# Fitting a nanobody to an Arm DNA-binding domain

The target, an Arm DNA-binding domain-containing protein from Gammaproteobacteria, poses a problem of mixed chemistry. Its helices, strands and loops set nonpolar side chains among glutamates, lysines and arginines, so a binder must cover oily surface while leaving the charges access to water or a polar partner.

Target sequence: MPLTEIAAKQAKWSGKPSGDKLADEKGLFLLINKSGKYWRLKYRFAGKEKKLSIGVYPEISLKEARVQRDEARRMIAEGVDPSLVRKQNKAAIRLASENSFEALAREWHQSQLALWCIFRSKMNTYSGLK

Starting nanobody: QVQLVESGGGSVQAGGSLRLSCAASGNIRHITRMGWFRQGPGKEREGVASIFPSGGTTYYTDSVKGRFTISQDNAKNTIYLQMNSLKPEDTAMYFCAGNFPFQGYFSNPAYVAYWGRGTQVTVSS

Structure prediction before any mutation:
């Protein structure tokens, strides 16, 4: 059964140390723990079961989480591991903050992300930005 | 390659209004959420409001709810922040920001990929 916004809003941590999970569809679920509510995507890649961190509820809505799930699933279909992309993005952000005037690492990373977004635009998906 | 350019800052009396704009250009298709941060004198940079352009969903920090409204013009790759009922504590440098895919904790500046240079907002009592 697909998750509802009401269910996501009303969900409470039961106290279980591993957290509570509320499933949506296509591998998306909401993880509830002591710290908050987190969108995750369960998927398989190269024969391994993996989980992608998407974002934090309620800042990231159910609608937005589903859009990002579908983008991640598109990457998987094209042989790209979305967890690796996320890890690389996080590293690029940390490097840029430590070296405010070193634009080269940021430019390299942006070039790699632009290649992925060219692929997304061929799916006729409009994000609100050109 | 990504450029975020803010405008619309200035000085205003308490109770007044200002409207900020942020135009995005370059290789911007991978930006998933855009929004505004602010940094007051001697304070840490804090998230104010954000918008998910693909669906138009918005998020606001509690201190600005009901006073500030974020919006977008997709044709111009621009977001706006309408700031009403301004208070002296709203005085800050306001920064436009955008994040990468799967970095969905936008309110924390550690998760922001792109920053504008900022526009000053000063609210006098």
């Amino acid at each position: 059964m697909p998750l509802t916004e009401i269910a996501a809003k009303q969900a409470k941590w039961s106290g279980k140390p591993s957290g509570d999970k509320l499933a949506d569809e296509k591998g998306l679920f909401l993880l509830i723990n002591k710290s908050g509510k987190y969108w995750r995507l369960k998927y398989r890649f190269a024969g391994k079961e993996k989980k992608l961190s998407i974002g934090v509820y309620p800042e990231i809505s159910l609608k937005e989480a589903r859009v990002q799930r579908d983008e991640a699933r598109r990457m998987i279909a094209e042989g790209v591991d979305p967890s690796l992309v996320r890890k690389q993005n996080k590293a690029a952000i940390r490097l840029a903050s430590e070296n405010s005037f070193e634009a080269l690492a940021r430019e390299w990373h942006q070039s790699q992300l632009a290649l992925w977004c060219i692929f997304r635009s061929k799916m006729n998906t409009y994000s609100g930005l050109k | 390659q990504v450029q975020l350019v803010e405008s619309g800052g200035g000085s205003v009396q308490a109770g007044g209004s200002l409207r900020l704009s942020c135009a995005a250009s370059g290789n911007i298709r991978h930006i998933t959420r855009m929004g505004w941060f602010r940094q007051g004198p001697g304070k840490e940079r804090e998230g104010v409001a954000s918008i998910f352009p693909s669906g138009g969903t918005t998020y606001y920090t509690d201190s600005v709810k009901g006073r500030f409204t974020i919006s977008q013009d997709n044709a111009k790759n621009t977001i706006y922040l309408q700031m009403n009922s301004l208070k002296p504590e709203d005085t800050a440098m306001y920064f436009c920001a955008g994040n990468f895919p799967f970095q969905g904790y936008f309110s924390n500046p550690a998760y922001v990929a792109y920053w504008g240079r900022g526009t000053q907002v000063t609210v006098s009592s």

All structures and binding effects here come from computation rather than measurement. Residues are numbered sequentially along each chain, not by an antibody scheme. Every mutation is in the nanobody, whose binding loops are CDR1, CDR2 and CDR3, and each mutant is compared with its parent, the best design so far.

## 1. Gly55 and Thr57

Problem: How is binding affected by asparagine in place of both Gly55 and Thr57?

Solution: Negatively, the prediction says, so the parent stays. Both CDR2 residues originally only graze the target. Asn57 gains a hydrogen bond to target Ser61, while Asn55 merely brushes Lys63, Glu64 and Val67. The new bond may not repay the cost of stripping water from two amides, but neither mutation is tested alone.

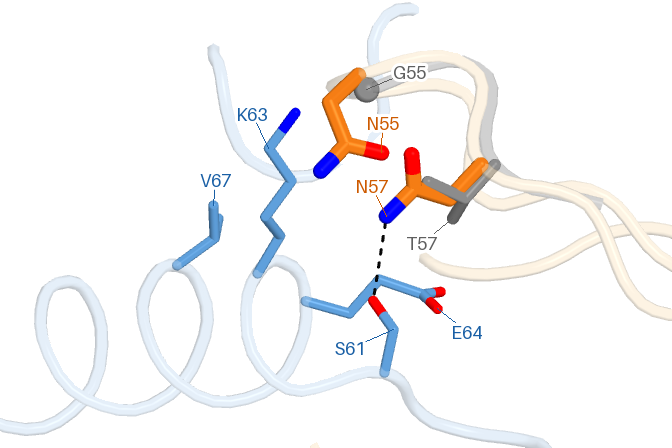
Asparagines in place of Gly55 and Thr57, with old side chains gray, new ones orange, and target Ser61, Lys63, Glu64 and Val67 blue. Each close-up shows one of several predicted models, with close polar atoms joined by dashes; the description keeps to bonds found in a majority of the models.

## 2. Phe100

Problem: What does valine in place of Phe100 do to the strength of the complex?

Solution: Nothing notable is predicted, and the parent is kept. In CDR3, Phe100 rests against target Asn89 and Ile93, whereas the smaller valine reaches only Asn89. The pose shifts and binder Gln103 meets target Lys90, which may offset the loss.

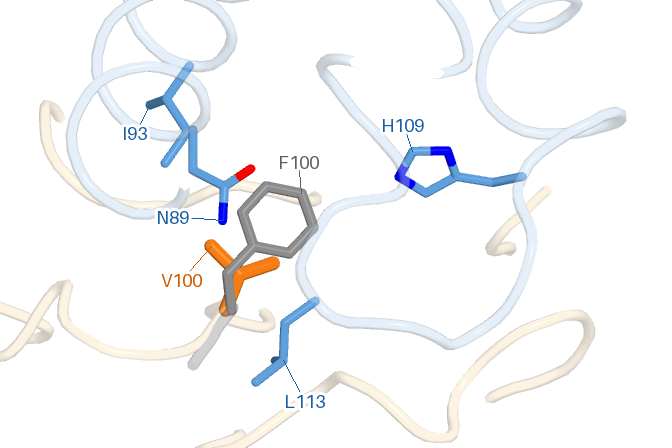
Valine in place of Phe100, with target Asn89 and Ile93.

## 3. Ala113

Problem: If the parent acquires valine in place of Ala113, which direction does binding move?

Solution: Sharply downward, by prediction, so alanine stays. This CDR3 residue lies against target Ile93, and the mutant has no reliable bound arrangement. A branched side chain may be too bulky for a space that suits one methyl group.

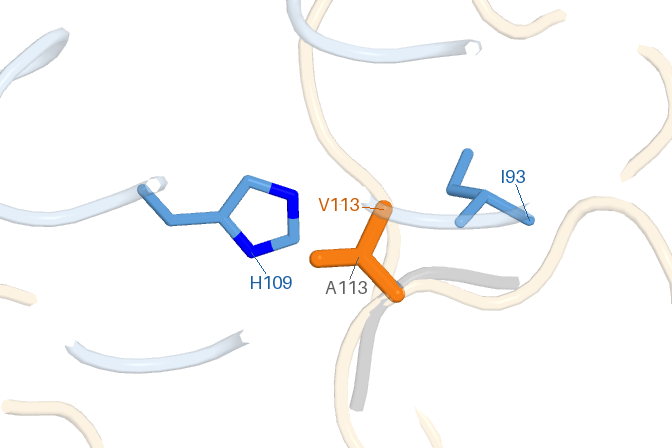
Valine in place of Ala113, with target Ile93 and His109.

## 4. Tyr59 and Tyr114

Problem: What do phenylalanine in place of Tyr59 and asparagine in place of Tyr114 do to affinity?

Solution: They greatly lower predicted affinity, and both are dropped. Tyr59 in CDR2 leans on target Glu59, while Tyr114 in CDR3 has no lasting target contact. The mutant cannot be placed with confidence. The missing hydroxyl at 59 could matter, as could lost support for CDR3 at 114, and the two cannot be separated.

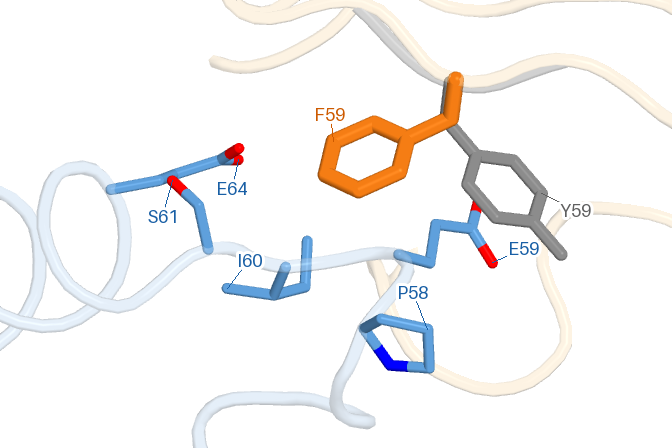
Phenylalanine in place of Tyr59, overlaid on the parent's pose, with target Pro58, Glu59 and Ile60.

## 5. Asn27

Problem: With serine in place of Asn27, how well does this nanobody bind?

Solution: It is expected to bind about as well as before, and the parent stands. Neither residue at this CDR1 position touches the target consistently, so exchanging small polar groups plausibly changes little.

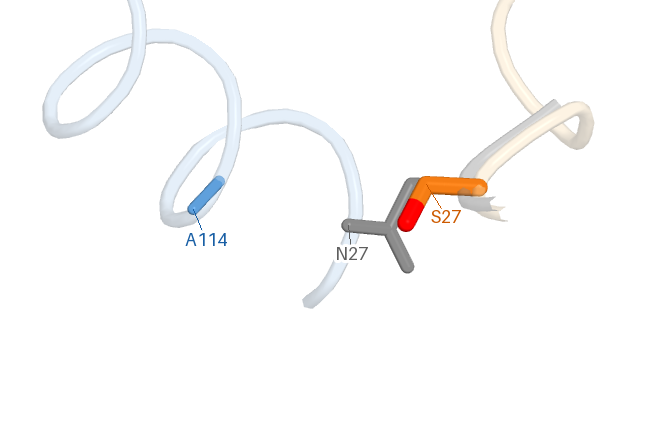
Serine in place of Asn27, with target Ala114.

## 6. Phe102

Problem: Does the mutant with leucine in place of Phe102 gain or lose affinity, and why?

Solution: It loses a great deal of predicted affinity and is set aside. The CDR3 ring sits among target Leu52, Gln68, Ala72, Met75, Pro82 and Arg86, while its backbone hydrogen-bonds to Gln68 and Arg86. With leucine, no dependable pose emerges. Hydrophobicity alone seems insufficient: the pocket probably needs a larger, flat side chain.

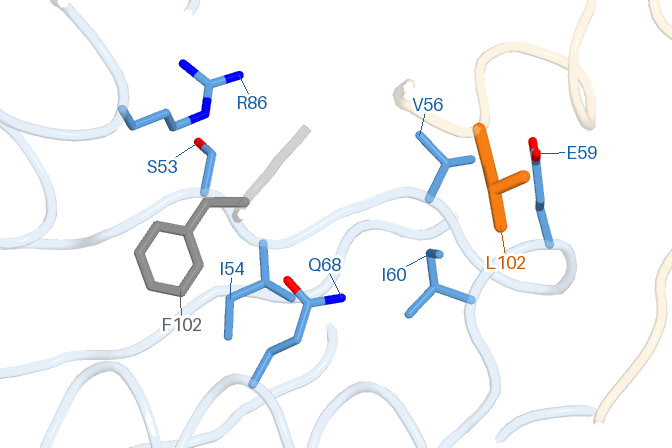
Leucine in place of Phe102, overlaid on the parent's pose, with target Ile54, Gln68 and Arg86.

## 7. Phe102

Problem: How is binding affected by tyrosine in place of Phe102?

Solution: Negatively, as computed, so phenylalanine remains. Tyrosine keeps most pocket contacts and both backbone hydrogen bonds. It adds a bond to the backbone of target Ala72 but loses touch with Pro82. Burying a hydroxyl in this largely nonpolar pocket may cost more than the new bond returns.

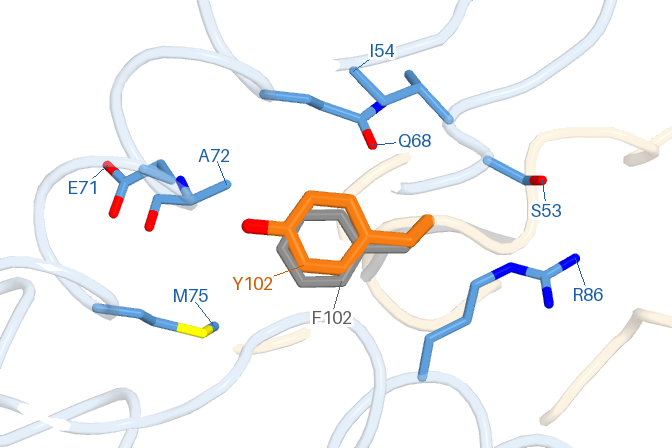
Tyrosine in place of Phe102, with target Gln68, Ala72, Met75 and Arg86.

## 8. Phe52

Problem: What does serine in place of Phe52 do to the strength of the complex?

Solution: It strengthens the modelled complex, and this mutant becomes the parent. In CDR2, Phe52 presses on target Glu64 and Val67, while serine touches only Glu64. The lost contact does not explain the gain, though a small polar group may be a better neighbour for the glutamate than a bulky, oily ring.

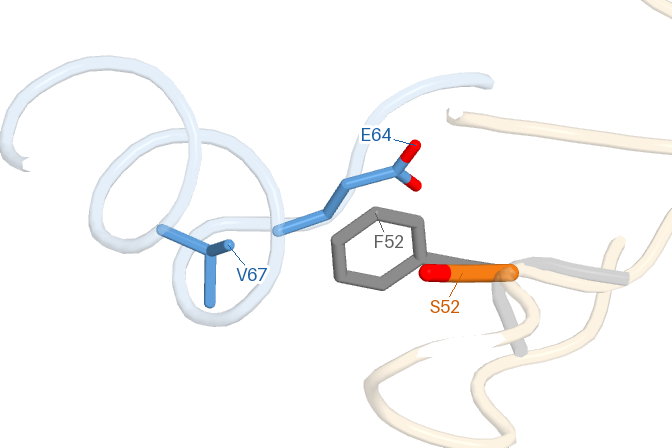
Serine in place of Phe52, with target Glu64 and Val67.

## 9. Phe100

Problem: If the parent, now carrying Ser52, acquires tyrosine in place of Phe100, which way does binding move?

Solution: Probably nowhere; predicted binding stays flat and the parent is unchanged. Both rings lie against target Asn89 and Ile93, so the added hydroxyl appears to be tolerated without contributing much.

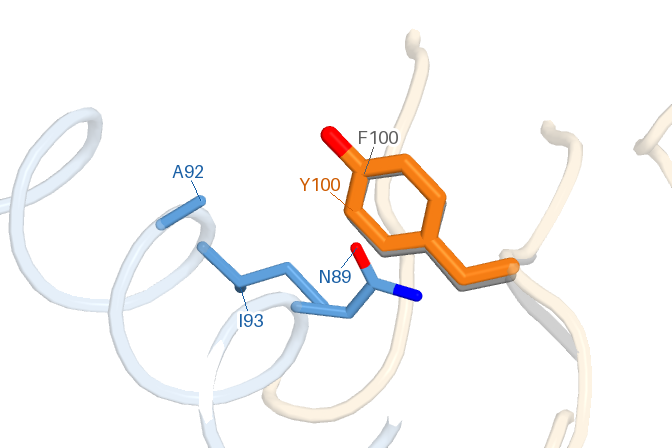
Tyrosine in place of Phe100, with target Asn89, Ala92 and Ile93.

## 10. Thr32

Problem: What does leucine in place of Thr32 do to affinity for the target?

Solution: It lowers computed affinity steeply, so threonine is retained. Thr32 in CDR1 only skims target Glu64 and Gln68, yet the mutant finds no convincing pose. Such faint contacts explain little; threonine's compact, branched shape may help organize the binding loops.

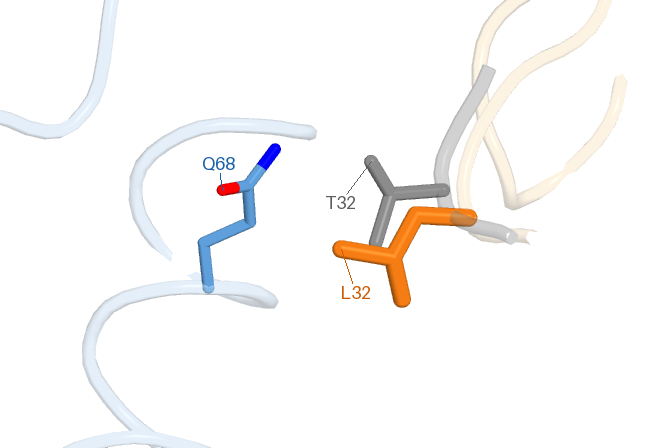
Leucine in place of Thr32, overlaid on the parent's pose, with target Gln68.

## 11. Gly104

Problem: With serine in place of Gly104, how well does the nanobody bind?

Solution: Far less well, according to the prediction, and glycine stays. Gly104 in CDR3 hydrogen-bonds backbone to backbone with target Ile54 and Val56, whereas the mutant's placement is uncertain. This close approach probably leaves no room for a side chain, or requires backbone angles that glycine adopts most easily.

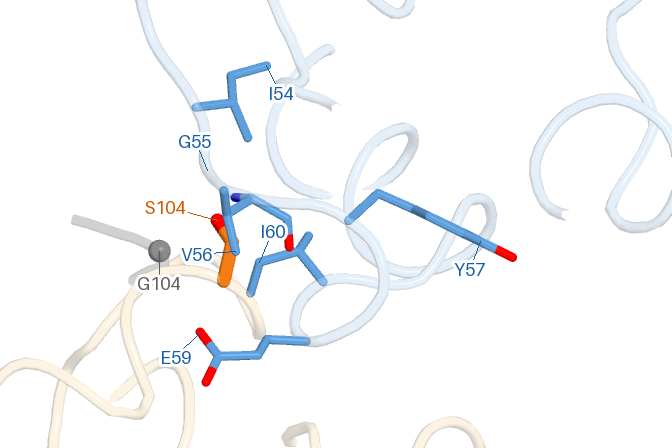
Serine in place of Gly104, overlaid on the parent's pose, with target Ile54, Gly55 and Val56.

## 12. Thr32 and Phe100

Problem: Does the mutant with asparagine in place of Thr32 and tyrosine in place of Phe100 gain or lose affinity?

Solution: It loses predicted affinity heavily and is discarded. Asn32 still grazes target Glu64 and Gln68, and Tyr100 still meets Asn89 and Ile93, but binder Arg33 loses its hydrogen bond to the backbone of target Glu59. Since Tyr100 alone is neutral in this parent, Asn32 is the likely cause, perhaps by disturbing its neighbour.

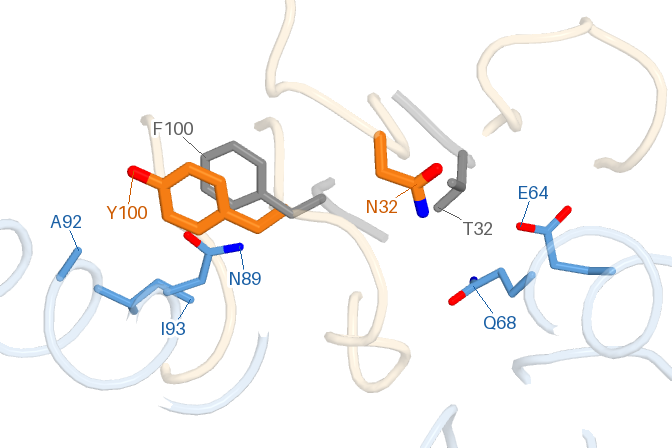
Asparagine in place of Thr32 and tyrosine in place of Phe100, with target Glu64, Gln68, Asn89 and Ile93.

## 13. Gln103

Problem: How is binding affected by leucine in place of Gln103?

Solution: Positively, as modelled, so Leu103 joins Ser52 in the parent. The CDR3 glutamine hydrogen-bonds to the backbone of target Arg86. Leucine instead nestles against Arg86, Asn89 and Lys90, and binder Tyr111 gains a hydrogen bond to Lys90. Arginine and lysine carry their charges on long hydrocarbon stems, which plausibly suit a nonpolar partner.

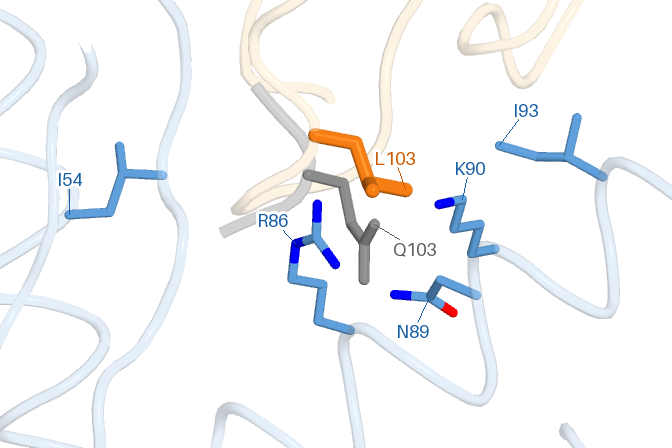
Leucine in place of Gln103, with target Arg86, Asn89 and Lys90.

## 14. Phe102

Problem: With Ser52 and Leu103 present, what does leucine in place of Phe102 do to the strength of the complex?

Solution: It severely weakens the predicted complex, and the parent holds. The ring that fills the pocket around target Leu52, Ala72 and Met75 is gone, and, as in mutant 6, no trustworthy pose remains. The gains elsewhere apparently cannot replace this anchor.

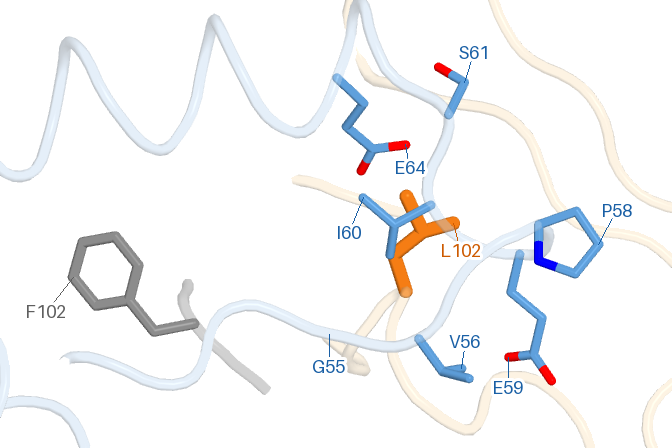
Leucine in place of Phe102, overlaid on the parent's pose, with target Val56, Glu59, Ile60 and Glu64.

## 15. Gly55 and Phe100

Problem: If the parent acquires leucine in place of Gly55 and tyrosine in place of Phe100, which direction does binding move?

Solution: Upward, by prediction, and both mutations are carried forward. Where glycine hardly reaches target Lys63, Leu55 lies across Lys63, Glu64 and Val67. Tyr100 adds target Ala92 to its contacts with Asn89 and Ile93. Elsewhere, binder Arg33 settles against target Ile60 and Glu64, while binder Ala113 parts from Ile93. Tyr100 is neutral in an earlier parent, which hints that leucine's added coverage matters, but no mutant isolates Leu55.

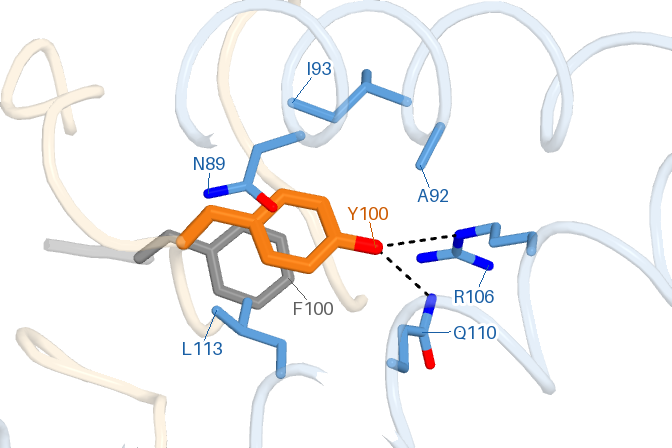
Tyrosine in place of Phe100, with target Asn89, Ala92 and Ile93.

## 16. Ser54

Problem: What does arginine in place of Ser54 do to affinity?

Solution: Nothing meaningful; predicted affinity holds steady and the parent is kept. Ser54 in CDR2 has no persistent target contact, while arginine reaches target Val67. One peripheral contact from a flexible side chain probably adds little.

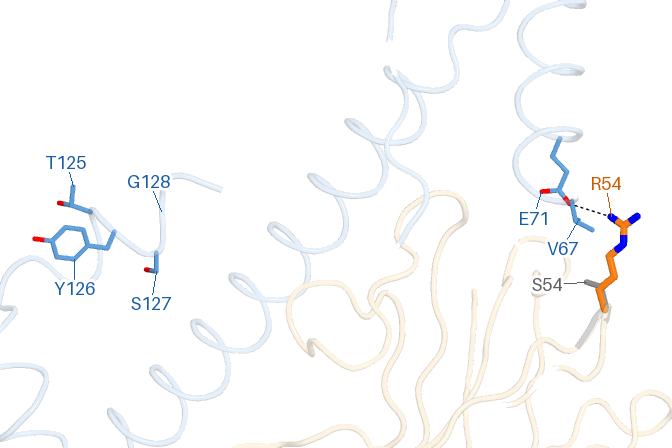
Arginine in place of Ser54, with target Val67 and Glu71.

## What this target wants

The best design is mutant 15, which carries Ser52, Leu55, Tyr100 and Leu103. It is predicted to bind far better than the starting nanobody, through a confidently modelled interface.

Final sequence: QVQLVESGGGSVQAGGSLRLSCAASGNIRHITRMGWFRQGPGKEREGVASISPSLGTTYYTDSVKGRFTISQDNAKNTIYLQMNSLKPEDTAMYFCAGNYPFLGYFSNPAYVAYWGRGTQVTVSS

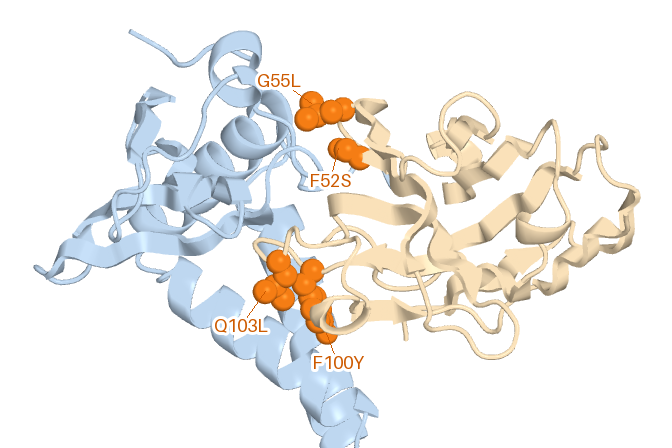
The final complex, with the target pale blue, the nanobody pale orange, and side chains that differ from the start as orange spheres.

The predictions favor an interface built around CDR3. Phenylalanine at 102 fills the target pocket lined by Leu52, Ala72, Met75 and Pro82. Leucine at 103 lies along target Arg86 and Lys90, and glycine at 104 permits backbone pairing with target Ile54 and Val56. Binder Tyr105 rests on target Tyr38, Gly55 and Val56, while binder Phe106 and Ser107 hydrogen-bond to target Glu59. Position 100 is more forgiving, accepting phenylalanine, tyrosine or valine.

Around target Glu64, the favored design keeps a salt bridge from binder Arg33 and a small polar residue at 52. It also has a nonpolar leucine at 55, although that benefit is seen only alongside Tyr100.

The predictions disfavor removing the ring at 102 or adding a hydroxyl to it, giving 104 a side chain, enlarging Ala113 to valine, and replacing Thr32 with leucine or asparagine. They also count against the paired asparagines at 55 and 57 and the paired mutations at 59 and 114. At this site, a well-fitted side chain appears to be worth more than an extra hydrogen bond.